# A nanobody against the helical face of an acylphosphatase

The target is an acylphosphatase from Lactobacillales, a small enzyme that hydrolyses acyl phosphates.

Target sequence: MRAVTLKATGRVQGVGFRWATKVAADKCGVNGIVRNLMDGSVFIEAEGEDQRVQVFIDVVRQSPTDFGKVKHLEVHEVEPQNYHDFRITN

The binder is a nanobody (VHH) of 125 residues, numbered sequentially along the chain rather than by an antibody scheme.

Starting sequence: QVQLQESGGGLVQPGGSLRLSCAASGFTLIIYLAGWFRQAPGKEREFVAASIDVLDRTNYADSVKGRFTISTDNAKNTVYLQMNSLNSGDTAVYYCAASGNVNFDDRREGAYQYWGQGTQVTVSS

The site is largely helical, centred on the target's stretch from Gln51 to Gln62, with Lys27 and Cys28 nearby. All structures and outcomes here come from computational prediction, and none has been measured.

At the start, the binder's CDR1 sits at one end of this stretch, where Ile31 makes a backbone hydrogen bond to target Gln51 and touches Arg52, and Tyr32 also leans on Gln51. In CDR2, Ile52 and Leu55 rest on the target's Val55 and Val59, respectively. CDR3 runs along the helix, with Gly100, Val102 and Phe104 making backbone hydrogen bonds that take in target Gln51, Asp58 and Gln62. Each trial edits the baseline, meaning the best design so far, and is compared with it.

## CDR2 over target Val59

Trial 1 evaluates Leu55Val, and the result is a looser predicted binder than the baseline. The shorter side chain still rests on target Val59, but the contacts around it change. The binder's Asp53, Val54 and Asp56 all engage target Lys27, through a backbone hydrogen bond, packing and a salt bridge, respectively. Meanwhile binder Ile31 lets go of target Gln51, and binder Ile52 leaves target Val55. In this setting the losses apparently outweigh the gains, and leucine stays.

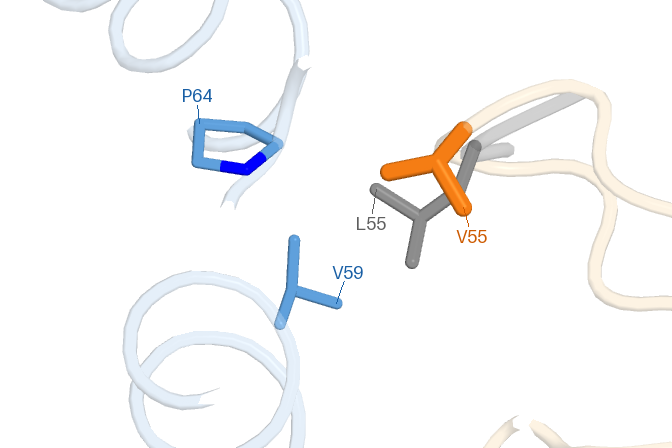
Leu55Val near target Val59 and Pro64, with the old binder laid onto the new pose, the old side chain in gray, the new one in orange and target residues in blue. Here and below, any dashes link polar atoms that lie close in one sampled model; the description keeps to bonds found in a majority of the models.

## CDR3 opposite target Gln54 and Asp58

In trial 2, the Asn101Arg variant is predicted to bind the target far better. The binder's asparagine only grazes target Gln54 and Asp58, whereas arginine lies against both and forms a salt bridge with Asp58. A long side chain ending in a positive guanidinium group is a natural partner for an exposed carboxylate.

The pose shifts as well. Binder Ile30 takes over the backbone hydrogen bond to target Gln51 as Ile31 loses its contacts, binder Tyr32 reaches target Val55, and binder Asp56 pairs with target Lys27. The gain may therefore reflect both the new contacts at position 101 and the reseating. This design becomes the baseline.

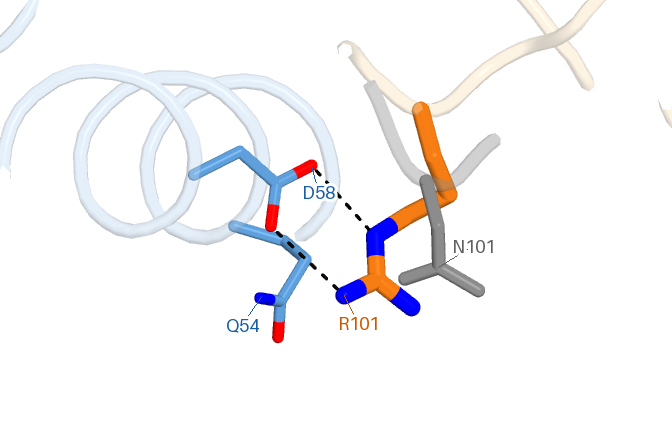
Asn101Arg beside target Gln54 and Asp58.

Should the binder carry Arg101Gln, as in trial 3, its predicted affinity falls sharply. Glutamine is polar but shorter and uncharged, and it only brushes target Asp58. The salt bridge and the packing against Gln54 disappear, the pose moves, and binder Ile30 loses its bond to target Gln51. Hydrogen-bonding capacity alone seems insufficient here.

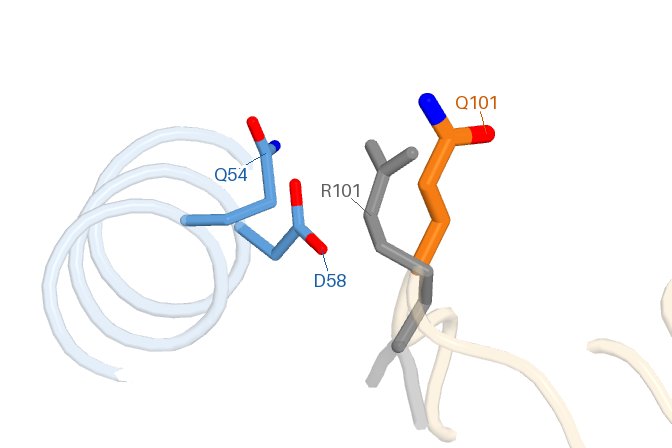
Arg101Gln with target Gln54 and Asp58.

Trial 4 concerns Arg101Lys, and predicted binding worsens greatly. Lysine keeps the positive charge, yet it scarcely reaches target Asp58 and makes no salt bridge. The pose shifts, costing binder Ile30 its bond to target Gln51 and binder Asp56 its pairing with target Lys27. This suggests that arginine offers more than charge, probably its extra reach and a flat head that can donate several hydrogen bonds. Arginine stays.

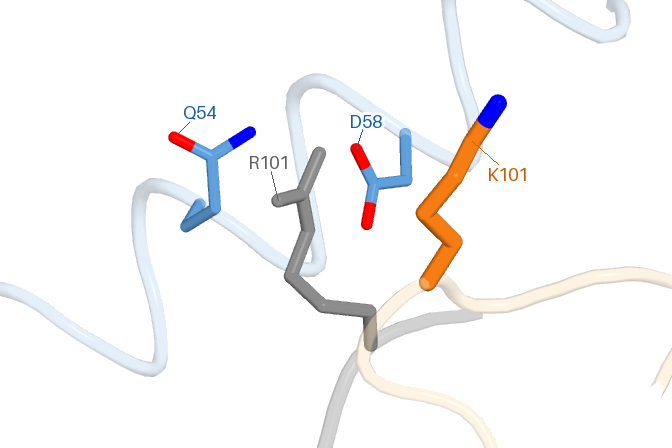
Arg101Lys with target Gln54 and Asp58.

## Around target Val59 and Gln62

With Leu55Asp in trial 5, computed affinity is greatly diminished from the baseline. The binder's leucine covers target Val59, but with aspartate no reliable pose emerges, so there are no new contacts to read. A likely reason is that a carboxylate would have to shed water against a hydrocarbon surface that offers it nothing in return.

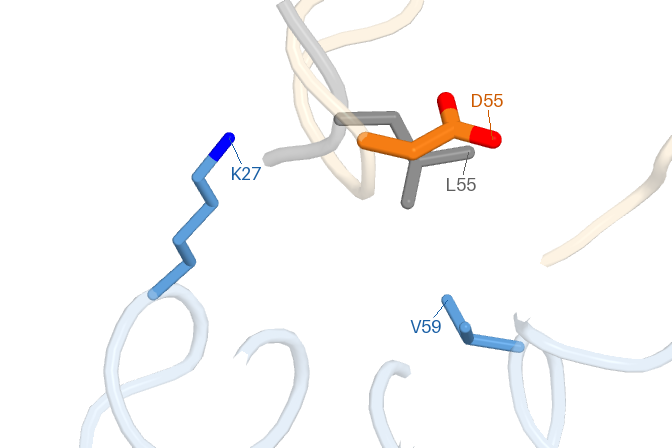
Leu55Asp laid onto the earlier design's pose, near target Lys27 and Val59.

In trial 6, the Asn103Leu variant shows reduced predicted binding. Both side chains make only glancing contact with target Gln62, so the contacts do not explain the drop. Leucine may be poorly suited to a position with so little to bury against, or it may alter the shape of CDR3.

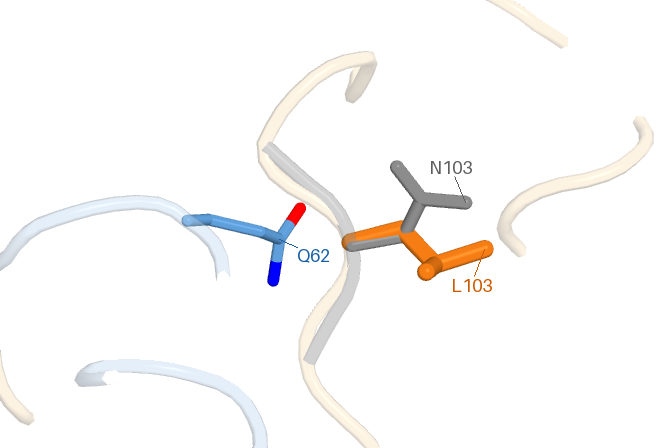
Asn103Leu next to target Gln62.

Trial 7 evaluates Asn103Asp, which is modelled to bind about as tightly as the baseline. Aspartate has nearly the shape of asparagine and the same marginal contact with target Gln62. A small polar residue appears acceptable here with or without a charge, and the baseline keeps asparagine.

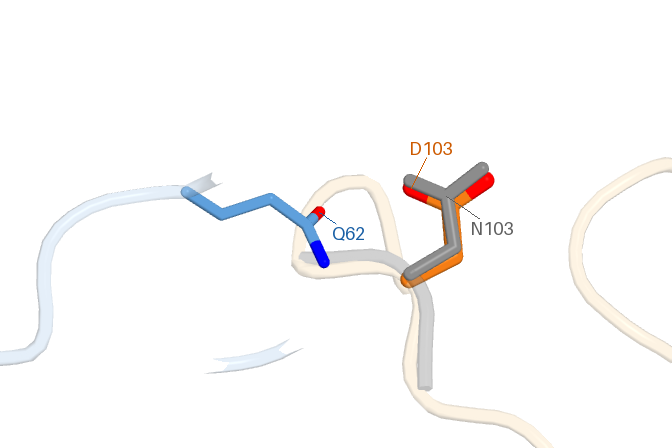
Asn103Asp next to target Gln62.

The Val102Phe variant of trial 8 is predicted to bind far worse. In the baseline, binder Val102 sits close enough to the helix for backbone hydrogen bonds with target Asp58 and Gln62. With phenylalanine, the complex cannot be placed with confidence. The ring is plausibly too large for the space and would push the loop beyond hydrogen-bonding distance.

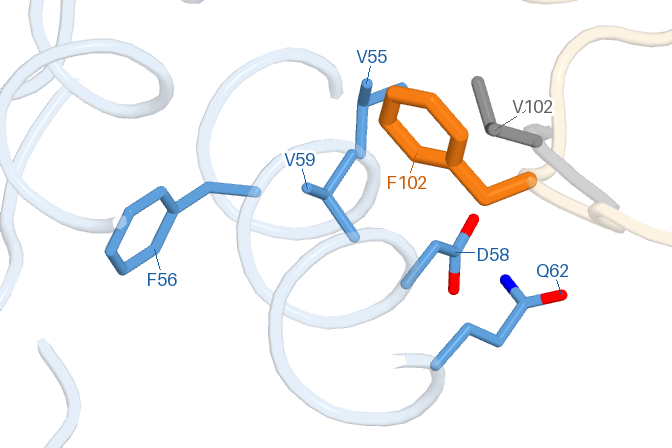
Val102Phe laid onto the earlier design's pose, among target Val55, Phe56, Asp58, Val59 and Gln62.

Should the binder carry Leu55Val now, in trial 9, its predicted affinity rises. Valine packs against target Val59 just as leucine does, so that contact alone does not explain the gain. The same edit scored against the starting design in trial 1 cost contacts at binder Ile31 and Ile52, and this time none is lost. The arrangement that comes with Arg101 may suit the shorter side chain, a reminder that an edit's value depends on its background. Valine joins the baseline.

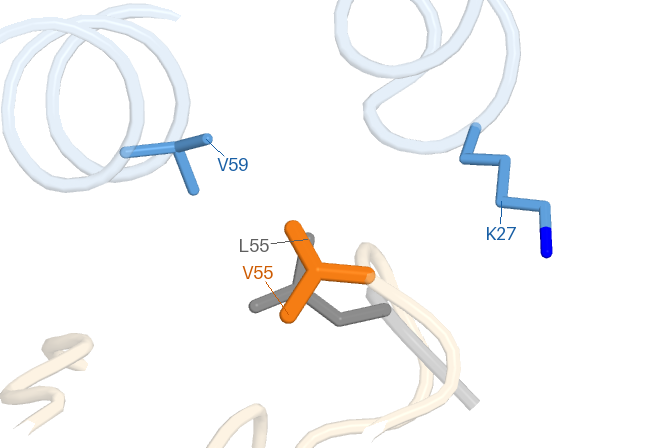
Leu55Val near target Lys27 and Val59.

## CDR1 behind the contact surface

Trial 10 concerns Leu33Gln, and predicted binding improves. Neither leucine nor glutamine at this CDR1 position makes a lasting contact with the target, so the interface offers no direct explanation. The effect could be indirect, perhaps through the way neighbouring Tyr32 or the other binder loops are supported. The edit is carried forward.

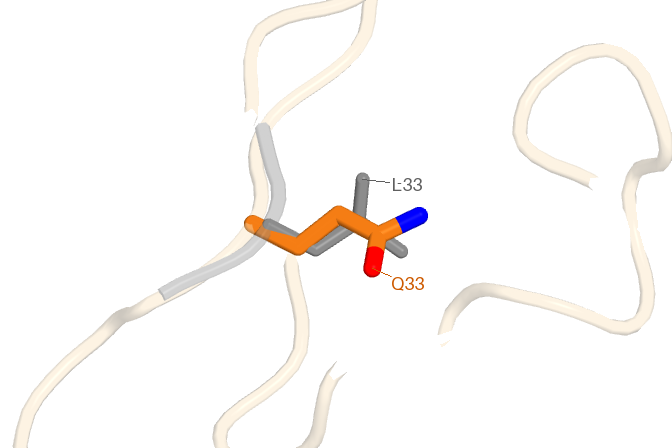
Leu33Gln, with no target residue close enough to be drawn.

## CDR3 and CDR2 along the helix

With Arg101Ser in trial 11, computed affinity is diminished from the baseline. Serine merely skims target Val55 and Asp58, and it gives up arginine's salt bridge and its packing against target Gln54 and Asp58. The side chain is presumably too short to replace either interaction.

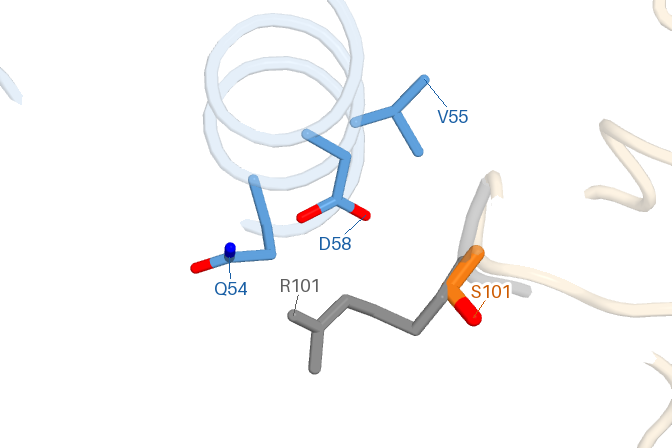
Arg101Ser with target Gln54, Val55 and Asp58.

In trial 12, the Arg101Gln variant shows greatly reduced predicted binding. Glutamine again makes no salt bridge and only brushes target Val55 and Asp58, so the preference for arginine survives the edits at binder positions 33 and 55. The contacts do not reveal why glutamine costs more than serine. Arginine is retained.

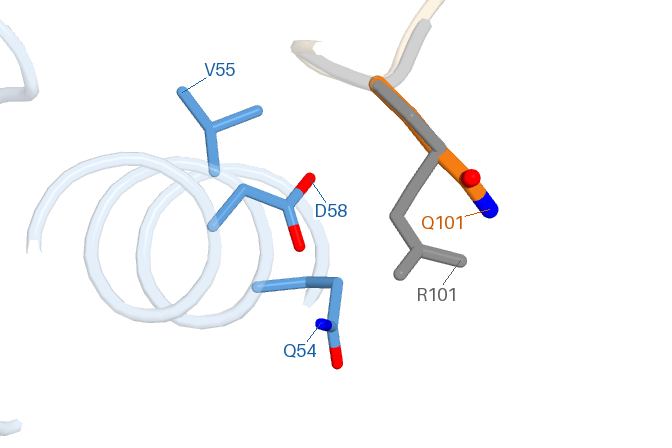
Arg101Gln with target Gln54, Val55 and Asp58.

Trial 13 evaluates Val55Pro in the binder's CDR2, and the result is a far looser predicted binder. Valine's contact with target Val59 gives way to a complex with no dependable pose. Proline is similar in size and also nonpolar, but it restricts the backbone and removes an amide hydrogen. It may distort the turn that presents binder Val54 and Asp56 to target Lys27.

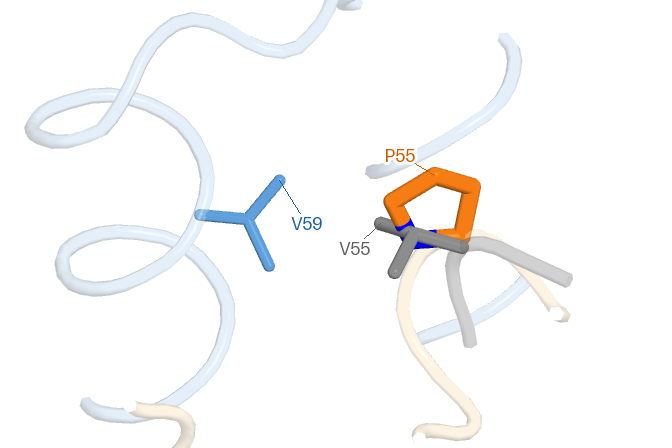
Val55Pro laid onto the earlier design's pose, beside target Val59.

The Asn103Gly variant of trial 14 is predicted to bind far worse. Asparagine hardly touches target Gln62, yet without it the binder finds no convincing placement. Position 103 lies between binder Val102 and Phe104, both of which make backbone hydrogen bonds to the target, and glycine may leave this segment too flexible. Together with the leucine and aspartate results, this hints that the position matters mainly for loop shape.

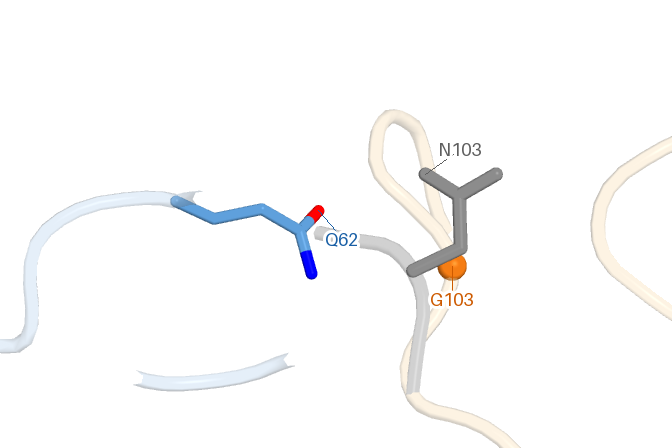
Asn103Gly laid onto the earlier design's pose, beside target Gln62.

## The two ends of the site

Should the binder carry Thr28Ala, as in trial 15, its predicted affinity holds steady. Threonine and alanine both sit at the fringe of CDR1, in only faint contact with target Gln51. The hydroxyl and methyl groups that are removed seem to contribute little, and the baseline is unchanged.

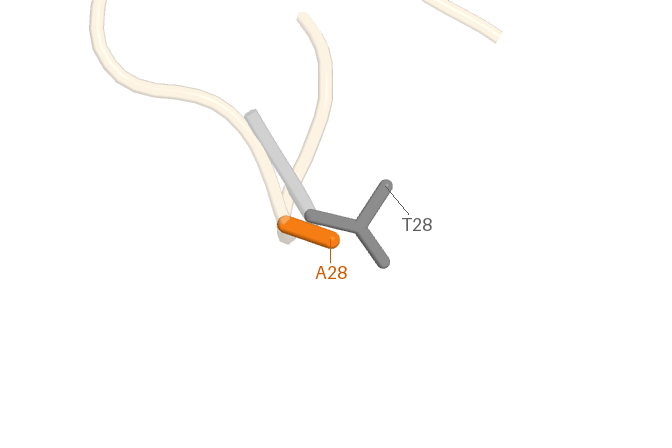
Thr28Ala, with no target residue near enough to be drawn.

Trial 16 concerns Val54Met, and predicted binding worsens greatly. The binder's valine nestles against target Lys27 and Cys28, whereas methionine yields no trustworthy pose. Both are hydrophobic, so shape is the likelier issue. The long, flexible side chain may not fit where a compact, branched one does.

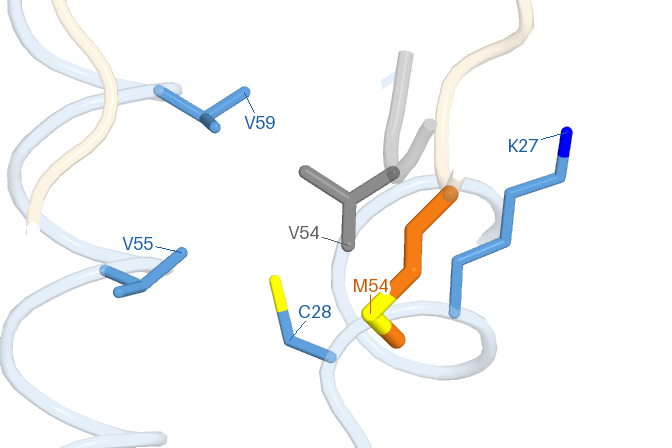
Val54Met laid onto the earlier design's pose, among target Lys27, Cys28, Val55 and Val59.

## Around target Gln51

With Ile30Trp in trial 17, computed affinity stays near the baseline. The backbone hydrogen bond to target Gln51 persists, and the large indole adds no new contact. This CDR1 position seems to work through its main chain, with room for a bulkier side chain but no reward for it. Isoleucine stays.

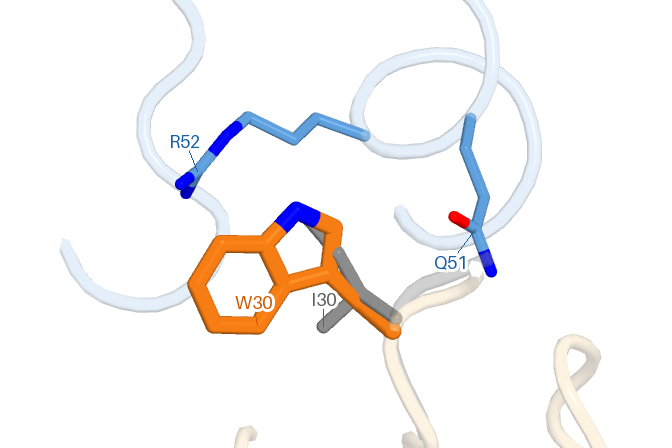
Ile30Trp near target Gln51 and Arg52.

In trial 18, the Gly100Ser variant shows essentially unchanged predicted binding. Serine preserves glycine's backbone hydrogen bond to target Gln51 and contributes no further contact. The start of CDR3 apparently accepts a small side chain, though the edit is not carried forward.

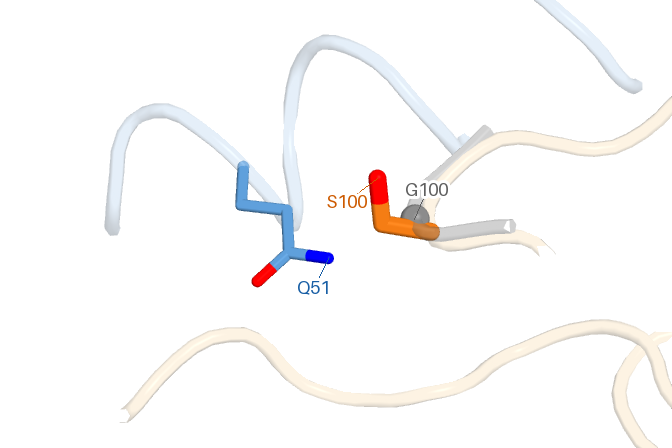
Gly100Ser beside target Gln51.

## CDR3 against target Val59

Trial 19 evaluates Val102Asn, which is modelled as a far looser binder than the baseline. Here the binder's valine packs against target Val59 while making backbone hydrogen bonds with Asp58 and Gln62. Asparagine leaves the pose unresolved. It is close to valine in size, so its polar amide is probably unwelcome against the nonpolar patch. Taken with the phenylalanine result, this suggests a position that needs to be both compact and hydrophobic.

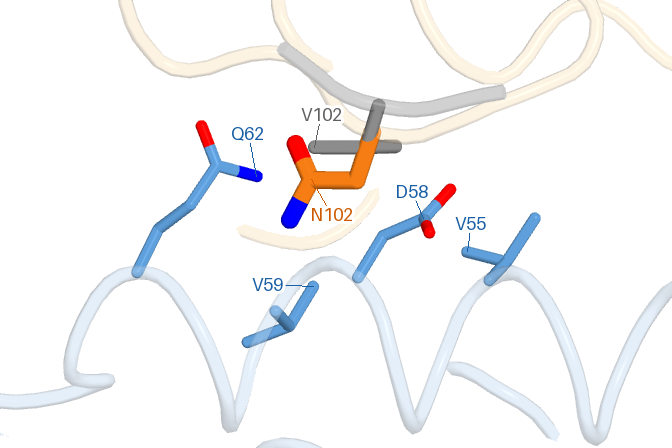
Val102Asn laid onto the earlier design's pose, among target Val55, Asp58, Val59 and Gln62.

## The assembled interface

The best design overall carries Leu33Gln/Leu55Val/Asn101Arg. It is predicted to bind far better than the starting nanobody, and its interface is modelled with confidence.

Final sequence: QVQLQESGGGLVQPGGSLRLSCAASGFTLIIYQAGWFRQAPGKEREFVAASIDVVDRTNYADSVKGRFTISTDNAKNTVYLQMNSLNSGDTAVYYCAASGRVNFDDRREGAYQYWGQGTQVTVSS

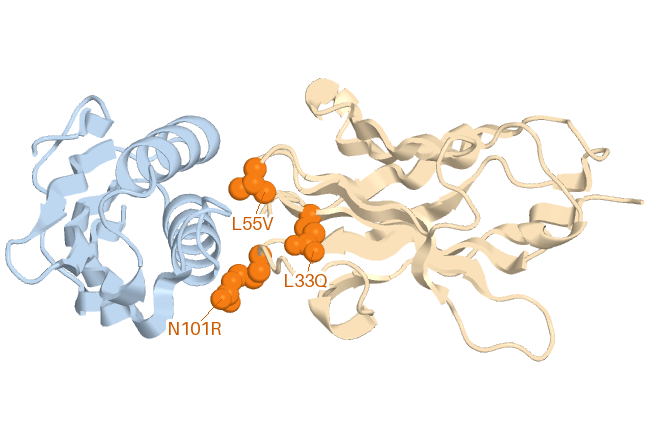
The whole final complex, with the target in pale blue, the binder in pale orange and the side chains that differ from the start as orange spheres.

## What this target wants

The predictions favor a compact hydrophobic centre flanked by salt bridges. Binder Val55, Val102 and Phe104 gather around target Val59, while binder Val54 rests on target Lys27 and Cys28. Binder Arg101 pairs with target Asp58 and lies along Gln54, a role that lysine, glutamine, serine and asparagine all fail to match in the models. Binder Asp56 pairs with target Lys27, and Tyr32 covers target Gln51 and Val55, although Tyr32, Asp56 and Phe104 are never varied.

Backbone hydrogen bonds tie binder positions 30 and 100 to target Gln51, and positions 102 and 104 to the Asp58 and Gln62 end of the helix. Positions 28, 30 and 100 tolerate the substitutions tried. Position 103 favors asparagine or aspartate, position 33 favors glutamine over leucine, and position 55 favors valine over leucine once Arg101 is present.

The predictions argue against methionine at binder position 54, aspartate or proline at 55, a bulky or polar side chain at 102, and glycine or leucine at 103.